# Designing a nanobody against a UPF0033 domain-containing protein

The target, a UPF0033 domain-containing protein from Sulfuracidifex: MEEMDLTSLECPGPFMKVATKLMTEKNLELRVMFKDARCRSMILDAAKLIKCEILEDKNENGIFVIAIKKNGSVEDGSQKDIKLGGC

The starting nanobody, numbered sequentially rather than by an antibody scheme: QVQLQESGGGLVQPGGSLRLSCAASGFTSEIKLIRWYRQAPGEEREFVAFIFLRYGLPNYADSVKGRFTISRDNGKNTLYLQMNSLKPEDTAVYFCVATAPGRPASWGQGTQVTVSS

A model of the two together, with the target as the first chain:
């Protein structure tokens, strides 16, 4: 599992870094730490939109911790035409 | 259901520019995320750019940052990908992808971009 300490960034910085990594990597297990509740909402929204799994979502003494797993199945298909699979 | 149509692809010389369009129709008011991907012959699809529509926050793959820009029509369901300083490596079929909560992602048919030297 890859870890990112983003506690030094202001929102939307943590969100942008997480979202970009989720879009770039086909498969990913990522654990991020940050301090702003607004970014928690944005990160969770992004993860759910692209069908990532939320493994961890907690707050420890003002530090938000979110763990996300991406399998690549929802956005790549299997390198095939995915228009079919929707229905 | 959301339907996407890409356009604006073509043949261009290195250093040239193209503007791709992604027109969405159907249940478009629920779209929250638009992405651009590309696929060169024999390669896997590669992330190019995204924009979260609610936040108006775009970002780009490192390989295109500074050369490509996402824009949108105000109140319209059309996004653009402005591609400047094109290189032969940018040759690919470009797809736009729209995502709404609780729905499978919708992919367009793709538009061919060819940069030949």

All structures here are computer predictions, and each outcome is calculated from the modelled interface rather than measured.

## The CDR2 face

What does Phe50Arg + Asn59Tyr do to the starting design?

Result: The pair is predicted to be severely damaging. In the starting design, Phe50 lies against the target helix bearing Met16, Ala19, Thr20 and Met23, while Asn59 hydrogen-bonds to target Thr20. The candidate has no reliable pose. A charge on this largely nonpolar surface could be responsible, as could the bulkier tyrosine.

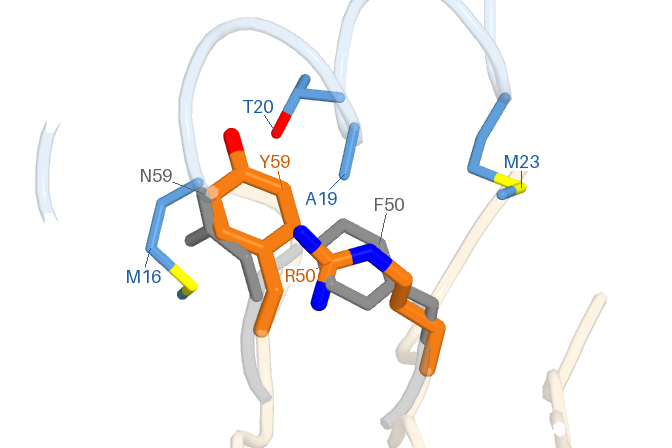
Phe50Arg + Asn59Tyr beside target Met16, Ala19, Thr20 and Met23, with old side chains gray, new ones orange and target residues blue. Only one of the repeated predictions is pictured each time, with dashes for its possible hydrogen bonds; the text counts only contacts that most of the models share.

How does Phe52Asn + Tyr55His + Leu57Gly fare?

Result: It is predicted to be highly damaging. All the original side chains touch target Phe15, and binder Tyr55 also hydrogen-bonds to target Asp45. Shrinking them together probably strips away too much nonpolar surface, though no dependable pose emerges to show it.

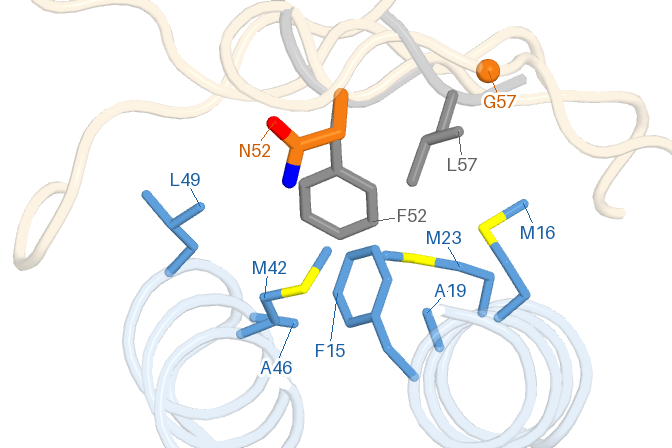
Phe52Asn + Leu57Gly laid onto the earlier pose, near target Phe15, Met16, Met23 and Leu49.

What follows from Pro58Ser, also in CDR2?

Result: This substitution is predicted to be advantageous and joins the running best. Either residue only grazes target Met16. The pose shifts, and binder Phe50, Phe52 and Tyr55 lose contact with target Met16, Ala19 and Phe15, respectively. These contacts do not explain the gain; removing proline's backbone constraint may let the loop settle differently.

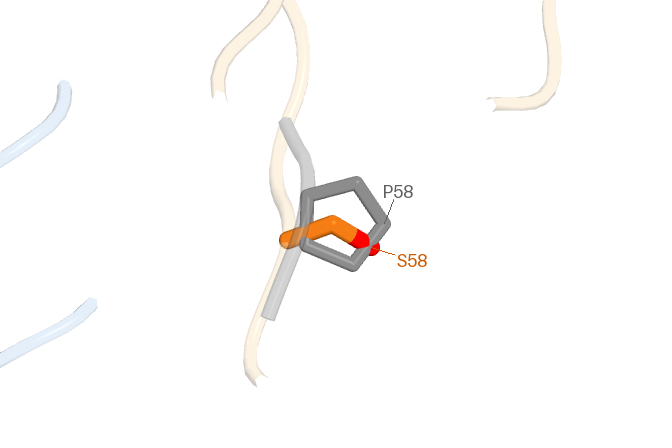
Pro58Ser, with no target residue close enough to draw.

How does the running best respond to Arg35His + Tyr55Asn + Asn59Trp?

Result: The combination is predicted to be severely damaging. It replaces side chains that form a salt bridge to target Glu75 (Arg35, in CDR1) and hydrogen bonds to target Asp45 (Tyr55) and Thr20 (Asn59). The candidate cannot be placed reliably, and the blame cannot be divided.

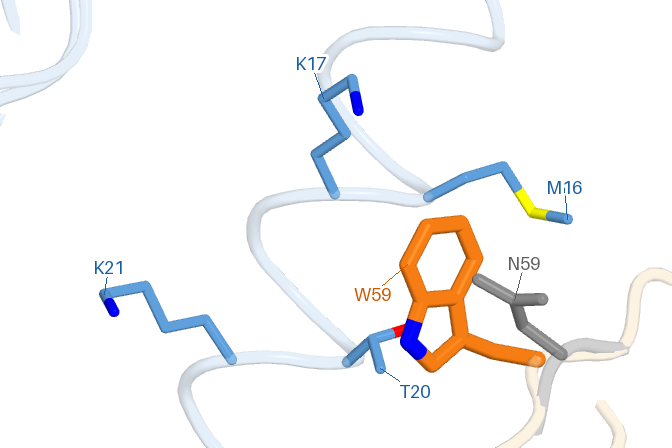
Asn59Trp laid onto the earlier pose, near target Met16, Lys17, Thr20 and Lys21.

## CDR1 and the surface around target Met23

What is the effect of Ile31Val in CDR1?

Result: It is predicted to be tolerated, with no clear change, and is not kept. Neither side chain holds a lasting contact with the target, so one carbon fewer plausibly matters little.

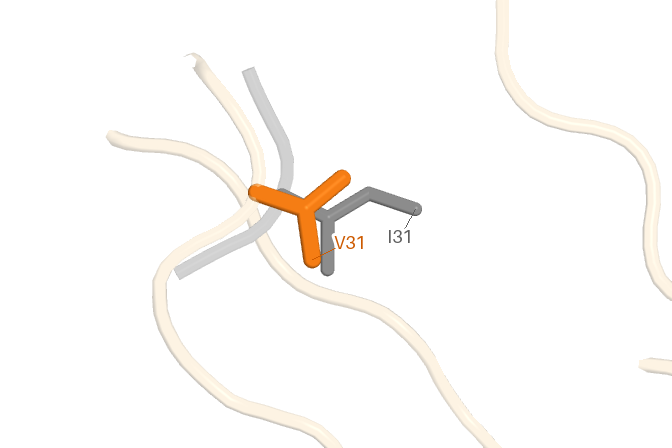
Ile31Val, with no target residue within drawing range.

What about Leu33Phe + Arg103Ser, in CDR1 and CDR3?

Result: Together they are predicted to be damaging. The new ring keeps leucine's contact with target Met23 and also reaches Ile50. However, the backbone hydrogen bond from binder position 103 to target Lys51 fades to a glancing touch. That loss may outweigh the added packing, or the ring may fit poorly.

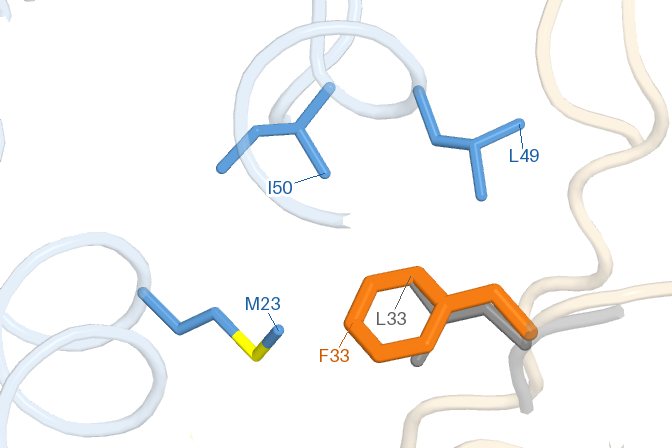
Leu33Phe beside target Met23, Leu49 and Ile50.

How does Phe50Leu + Thr99Glu, in CDR2 and CDR3, compare?

Result: This candidate is predicted to be strongly damaging. In the running best, Phe50 covers target Phe15, Ala19, Thr20 and Met23, and Thr99 rests against target Leu49. Leucine offers less surface, and glutamate brings charge toward a nonpolar neighbour. Either could explain why no trustworthy pose is found.

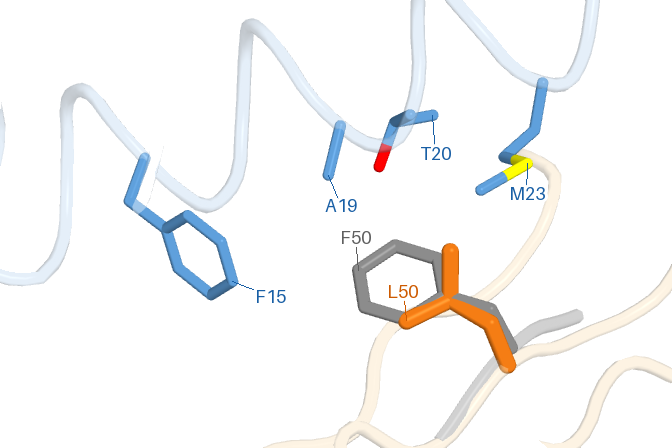
Phe50Leu beside target Phe15, Ala19, Thr20 and Met23.

And what of Phe50Leu + Tyr55Phe?

Result: Here the change is predicted to be very damaging. In a shifted pose, binder Leu50 retains only target Met23. Binder Phe55 touches target Phe15 and Met42 but lacks the hydroxyl that bonded to Asp45. Binder Arg54 also loses its salt bridge to that aspartate. Both the ring at 50 and the hydroxyl at 55 may matter, but neither is tested alone.

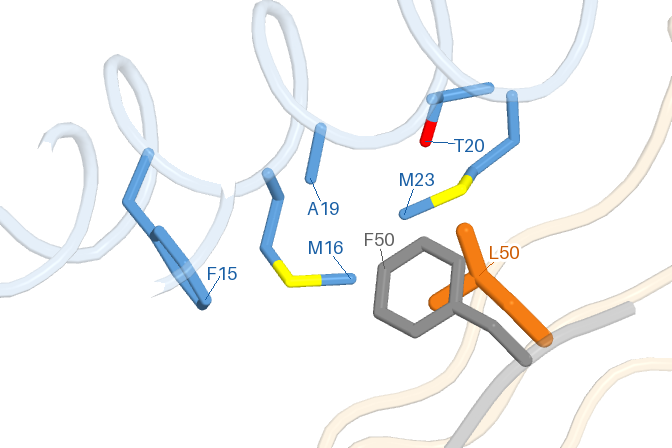
Phe50Leu near target Phe15, Met16, Ala19, Thr20 and Met23.

## CDR2, CDR3 and the helix bearing target Asp45

What happens with Arg54Glu + Pro101Tyr + Gly102Tyr?

Result: The set is predicted to be tolerated, leaving the running best unchanged. The pose moves, and the salt bridge from binder position 54 to target Asp45 becomes a close approach of like charges. Meanwhile, Tyr101 extends proline's contact with target Leu49 to Lys48 and Asp45, hydrogen-bonding to the latter, and Tyr102 hydrogen-bonds to target Lys48. Gains and losses may cancel.

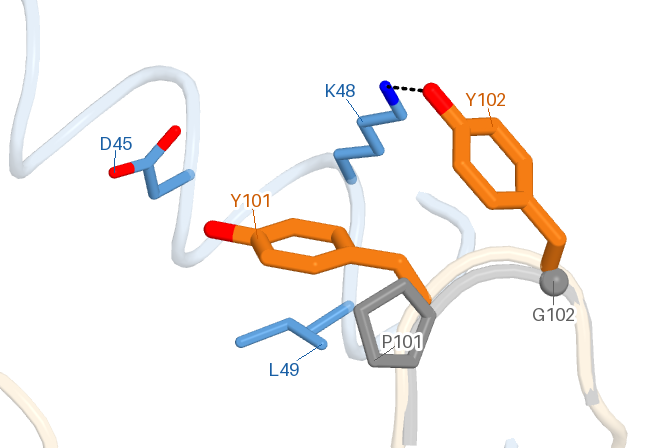
Pro101Tyr + Gly102Tyr beside target Asp45, Lys48 and Leu49.

What does Pro101Phe do alone?

Result: It is predicted to be tolerated and is not adopted. With a shift in pose, the ring spreads over target Asp45, Lys48 and Leu49, where proline met only Leu49. There is room for an aromatic side chain, but wider contact brings no clear benefit here.

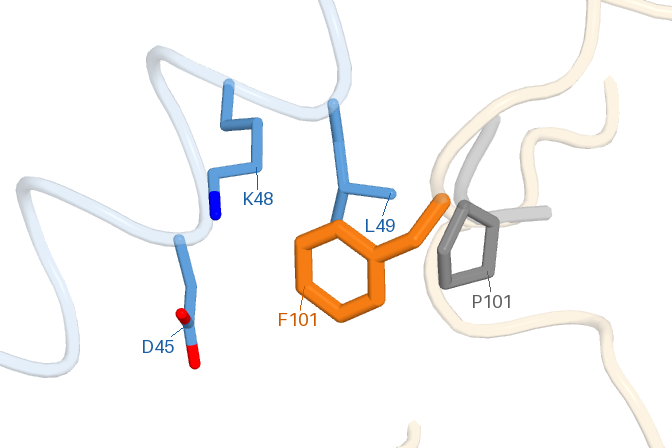
Pro101Phe beside target Asp45, Lys48 and Leu49.

How does Ser58Phe perform in CDR2?

Result: The substitution is predicted to be tolerated, with no real gain. Despite its size, phenylalanine merely brushes target Met16, as serine does.

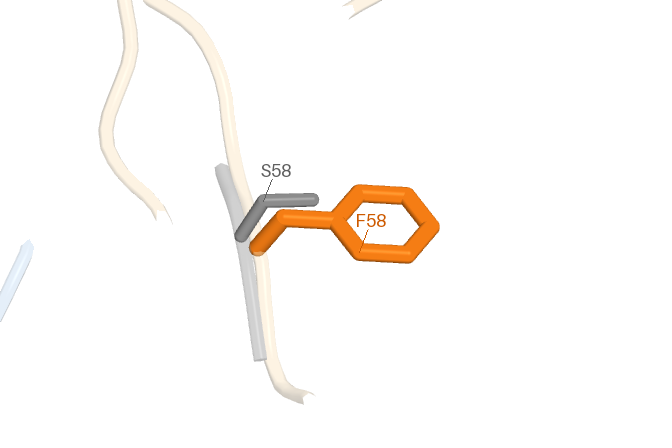
Ser58Phe, with no target residue near enough to show.

And Ser58Tyr?

Result: Tyrosine is likewise predicted to be tolerated, so serine stays. Contact with target Met16 remains marginal. Since such different side chains perform alike, the earlier gain probably comes from removing proline.

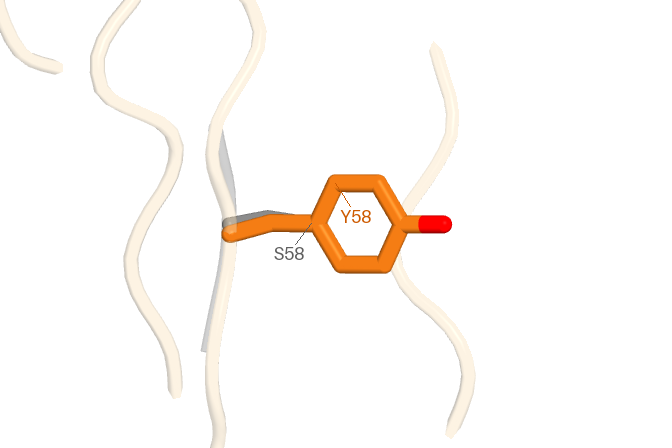
Ser58Tyr, with no target residue close enough to appear.

What comes of Phe52Gln + Thr99Ser?

Result: This pair is predicted to be advantageous, and both substitutions are carried forward. Binder Gln52 keeps target Phe15 but gives up Asp45, Ala46 and Leu49. Binder Ser99 still touches target Leu49, and Arg35 gains contact with target Ile50. Smaller side chains may let the surfaces fit together better, although neither substitution can be credited alone.

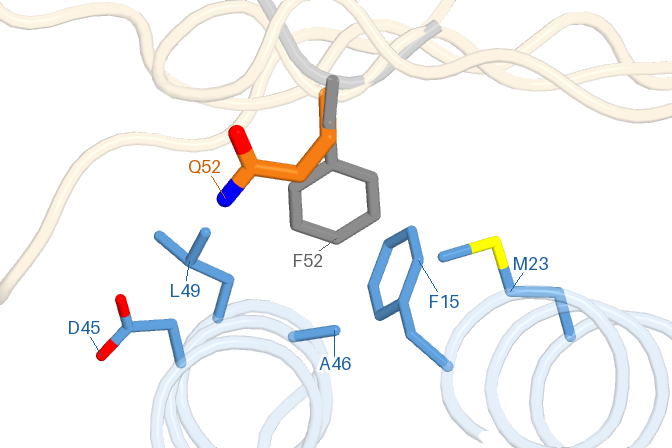
Phe52Gln near target Phe15, Met23, Asp45, Ala46 and Leu49.

## The loops around target Leu49 and Lys51

What is the effect of Leu33Thr in CDR1?

Result: This single substitution is predicted to be severely damaging. Leucine bridges target Met23 and Leu49, whereas the shorter, more polar threonine scarcely reaches either. Binder Arg54 and Tyr55 lose their bonds to target Asp45, and Arg35 leaves target Ile50 while gaining a salt bridge to Asp76. Leu33 therefore appears to steady the wider interface.

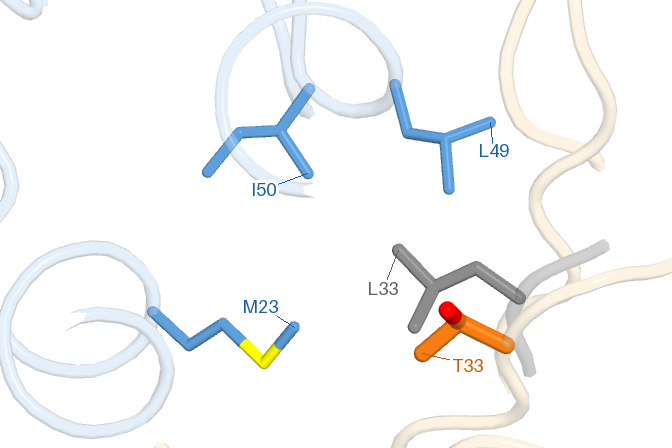
Leu33Thr near target Met23, Leu49 and Ile50.

How does Ile31Val + Arg54Asp + Pro101Phe fare across the CDRs?

Result: The combination is predicted to be advantageous and becomes the running best. Binder Val31 stays clear of the target, Asp54 abandons the salt bridge to target Asp45 without finding a steady partner, and Phe101 covers target Asp45, Lys48 and Leu49. Framework Trp107 loses contact with target Gln79. Ile31Val and Pro101Phe were each neutral on an earlier design, so the gain could reflect Asp54, the combination or the changed background.

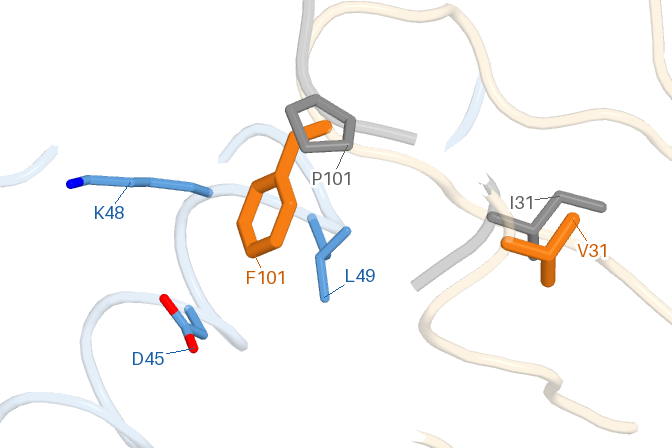
Pro101Phe + Ile31Val, with target Asp45, Lys48 and Leu49.

What does Arg103Gly + Ala105Gly do in CDR3?

Result: The pair is predicted to be highly damaging. In the running best, Arg103 hydrogen-bonds through its backbone to target Lys51, while Ala105 has no persistent contact. No reliable pose is found. Glycine could still make a backbone bond, so a loss of loop shape is a plausible cause.

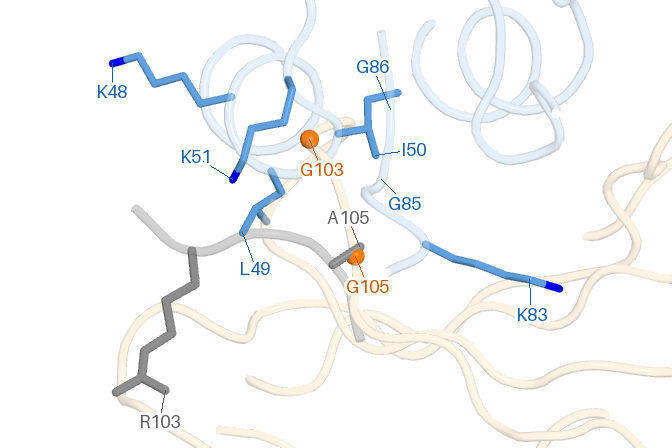
Arg103Gly + Ala105Gly laid onto the earlier pose, near target Leu49, Ile50, Lys51 and Lys83.

What about Gly102Asp in the same loop?

Result: It is predicted to be tolerated, without improving on the running best. Like glycine, aspartate only skims target Lys51, and no salt bridge appears despite the opposite charges.

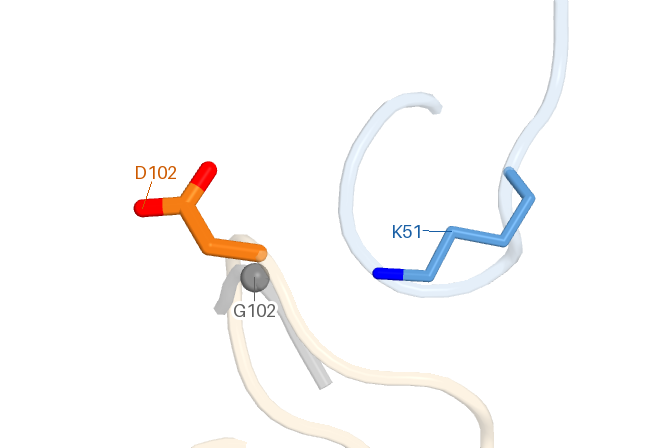
Gly102Asp beside target Lys51.

## What this target wants from a binder

The best design carries Ile31Val + Phe52Gln + Arg54Asp + Pro58Ser + Thr99Ser + Pro101Phe. It is predicted to be strongly advantageous relative to the start, with a confidently modelled interface.

Its sequence: QVQLQESGGGLVQPGGSLRLSCAASGFTSEVKLIRWYRQAPGEEREFVAFIQLDYGLSNYADSVKGRFTISRDNGKNTLYLQMNSLKPEDTAVYFCVASAFGRPASWGQGTQVTVSS

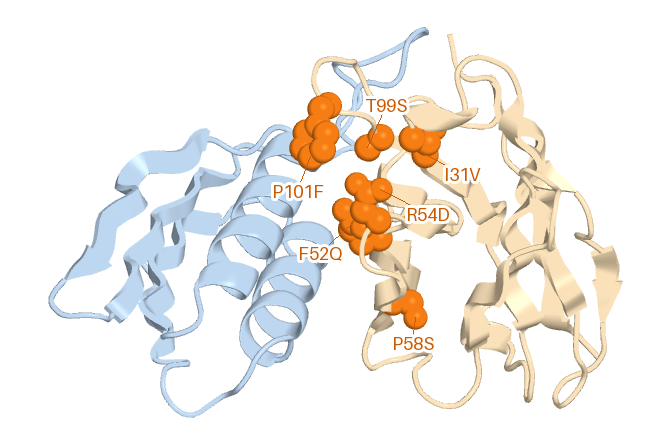
The final complex, with the target pale blue, the binder pale orange and side chains that differ from the start as orange spheres.

The predictions favor nonpolar coverage of the target's helices. The clearest case is binder Leu33, spanning target Met23 and Leu49. Binder Phe50 covers target Phe15, Ala19 and Met23, with Leu57 over Pro12, Phe15 and Met42. Framework Phe47 adds packing against target Met23 and Thr24.

They also favor keeping binder Tyr55 and Asn59, which hydrogen-bond to target Asp45 and Thr20, and Arg103, whose backbone bonds to target Lys51. Every candidate replacing these residues or Phe50 does worse, though always with other substitutions present. The framework's hydrogen bond from Tyr37 to the backbone of target Met23, and salt bridge from Glu44 to target Lys26, remain untested.

Elsewhere, the predictions favor a residue other than proline at binder position 58, and glutamine at 52 paired with serine at 99. Position 101 accepts an aromatic ring, positions 31 and 102 allow some variation, and the salt bridge from 54 appears dispensable. They argue against a short polar residue at 33, stripping several CDR2 side chains at once, and glycines at both 103 and 105.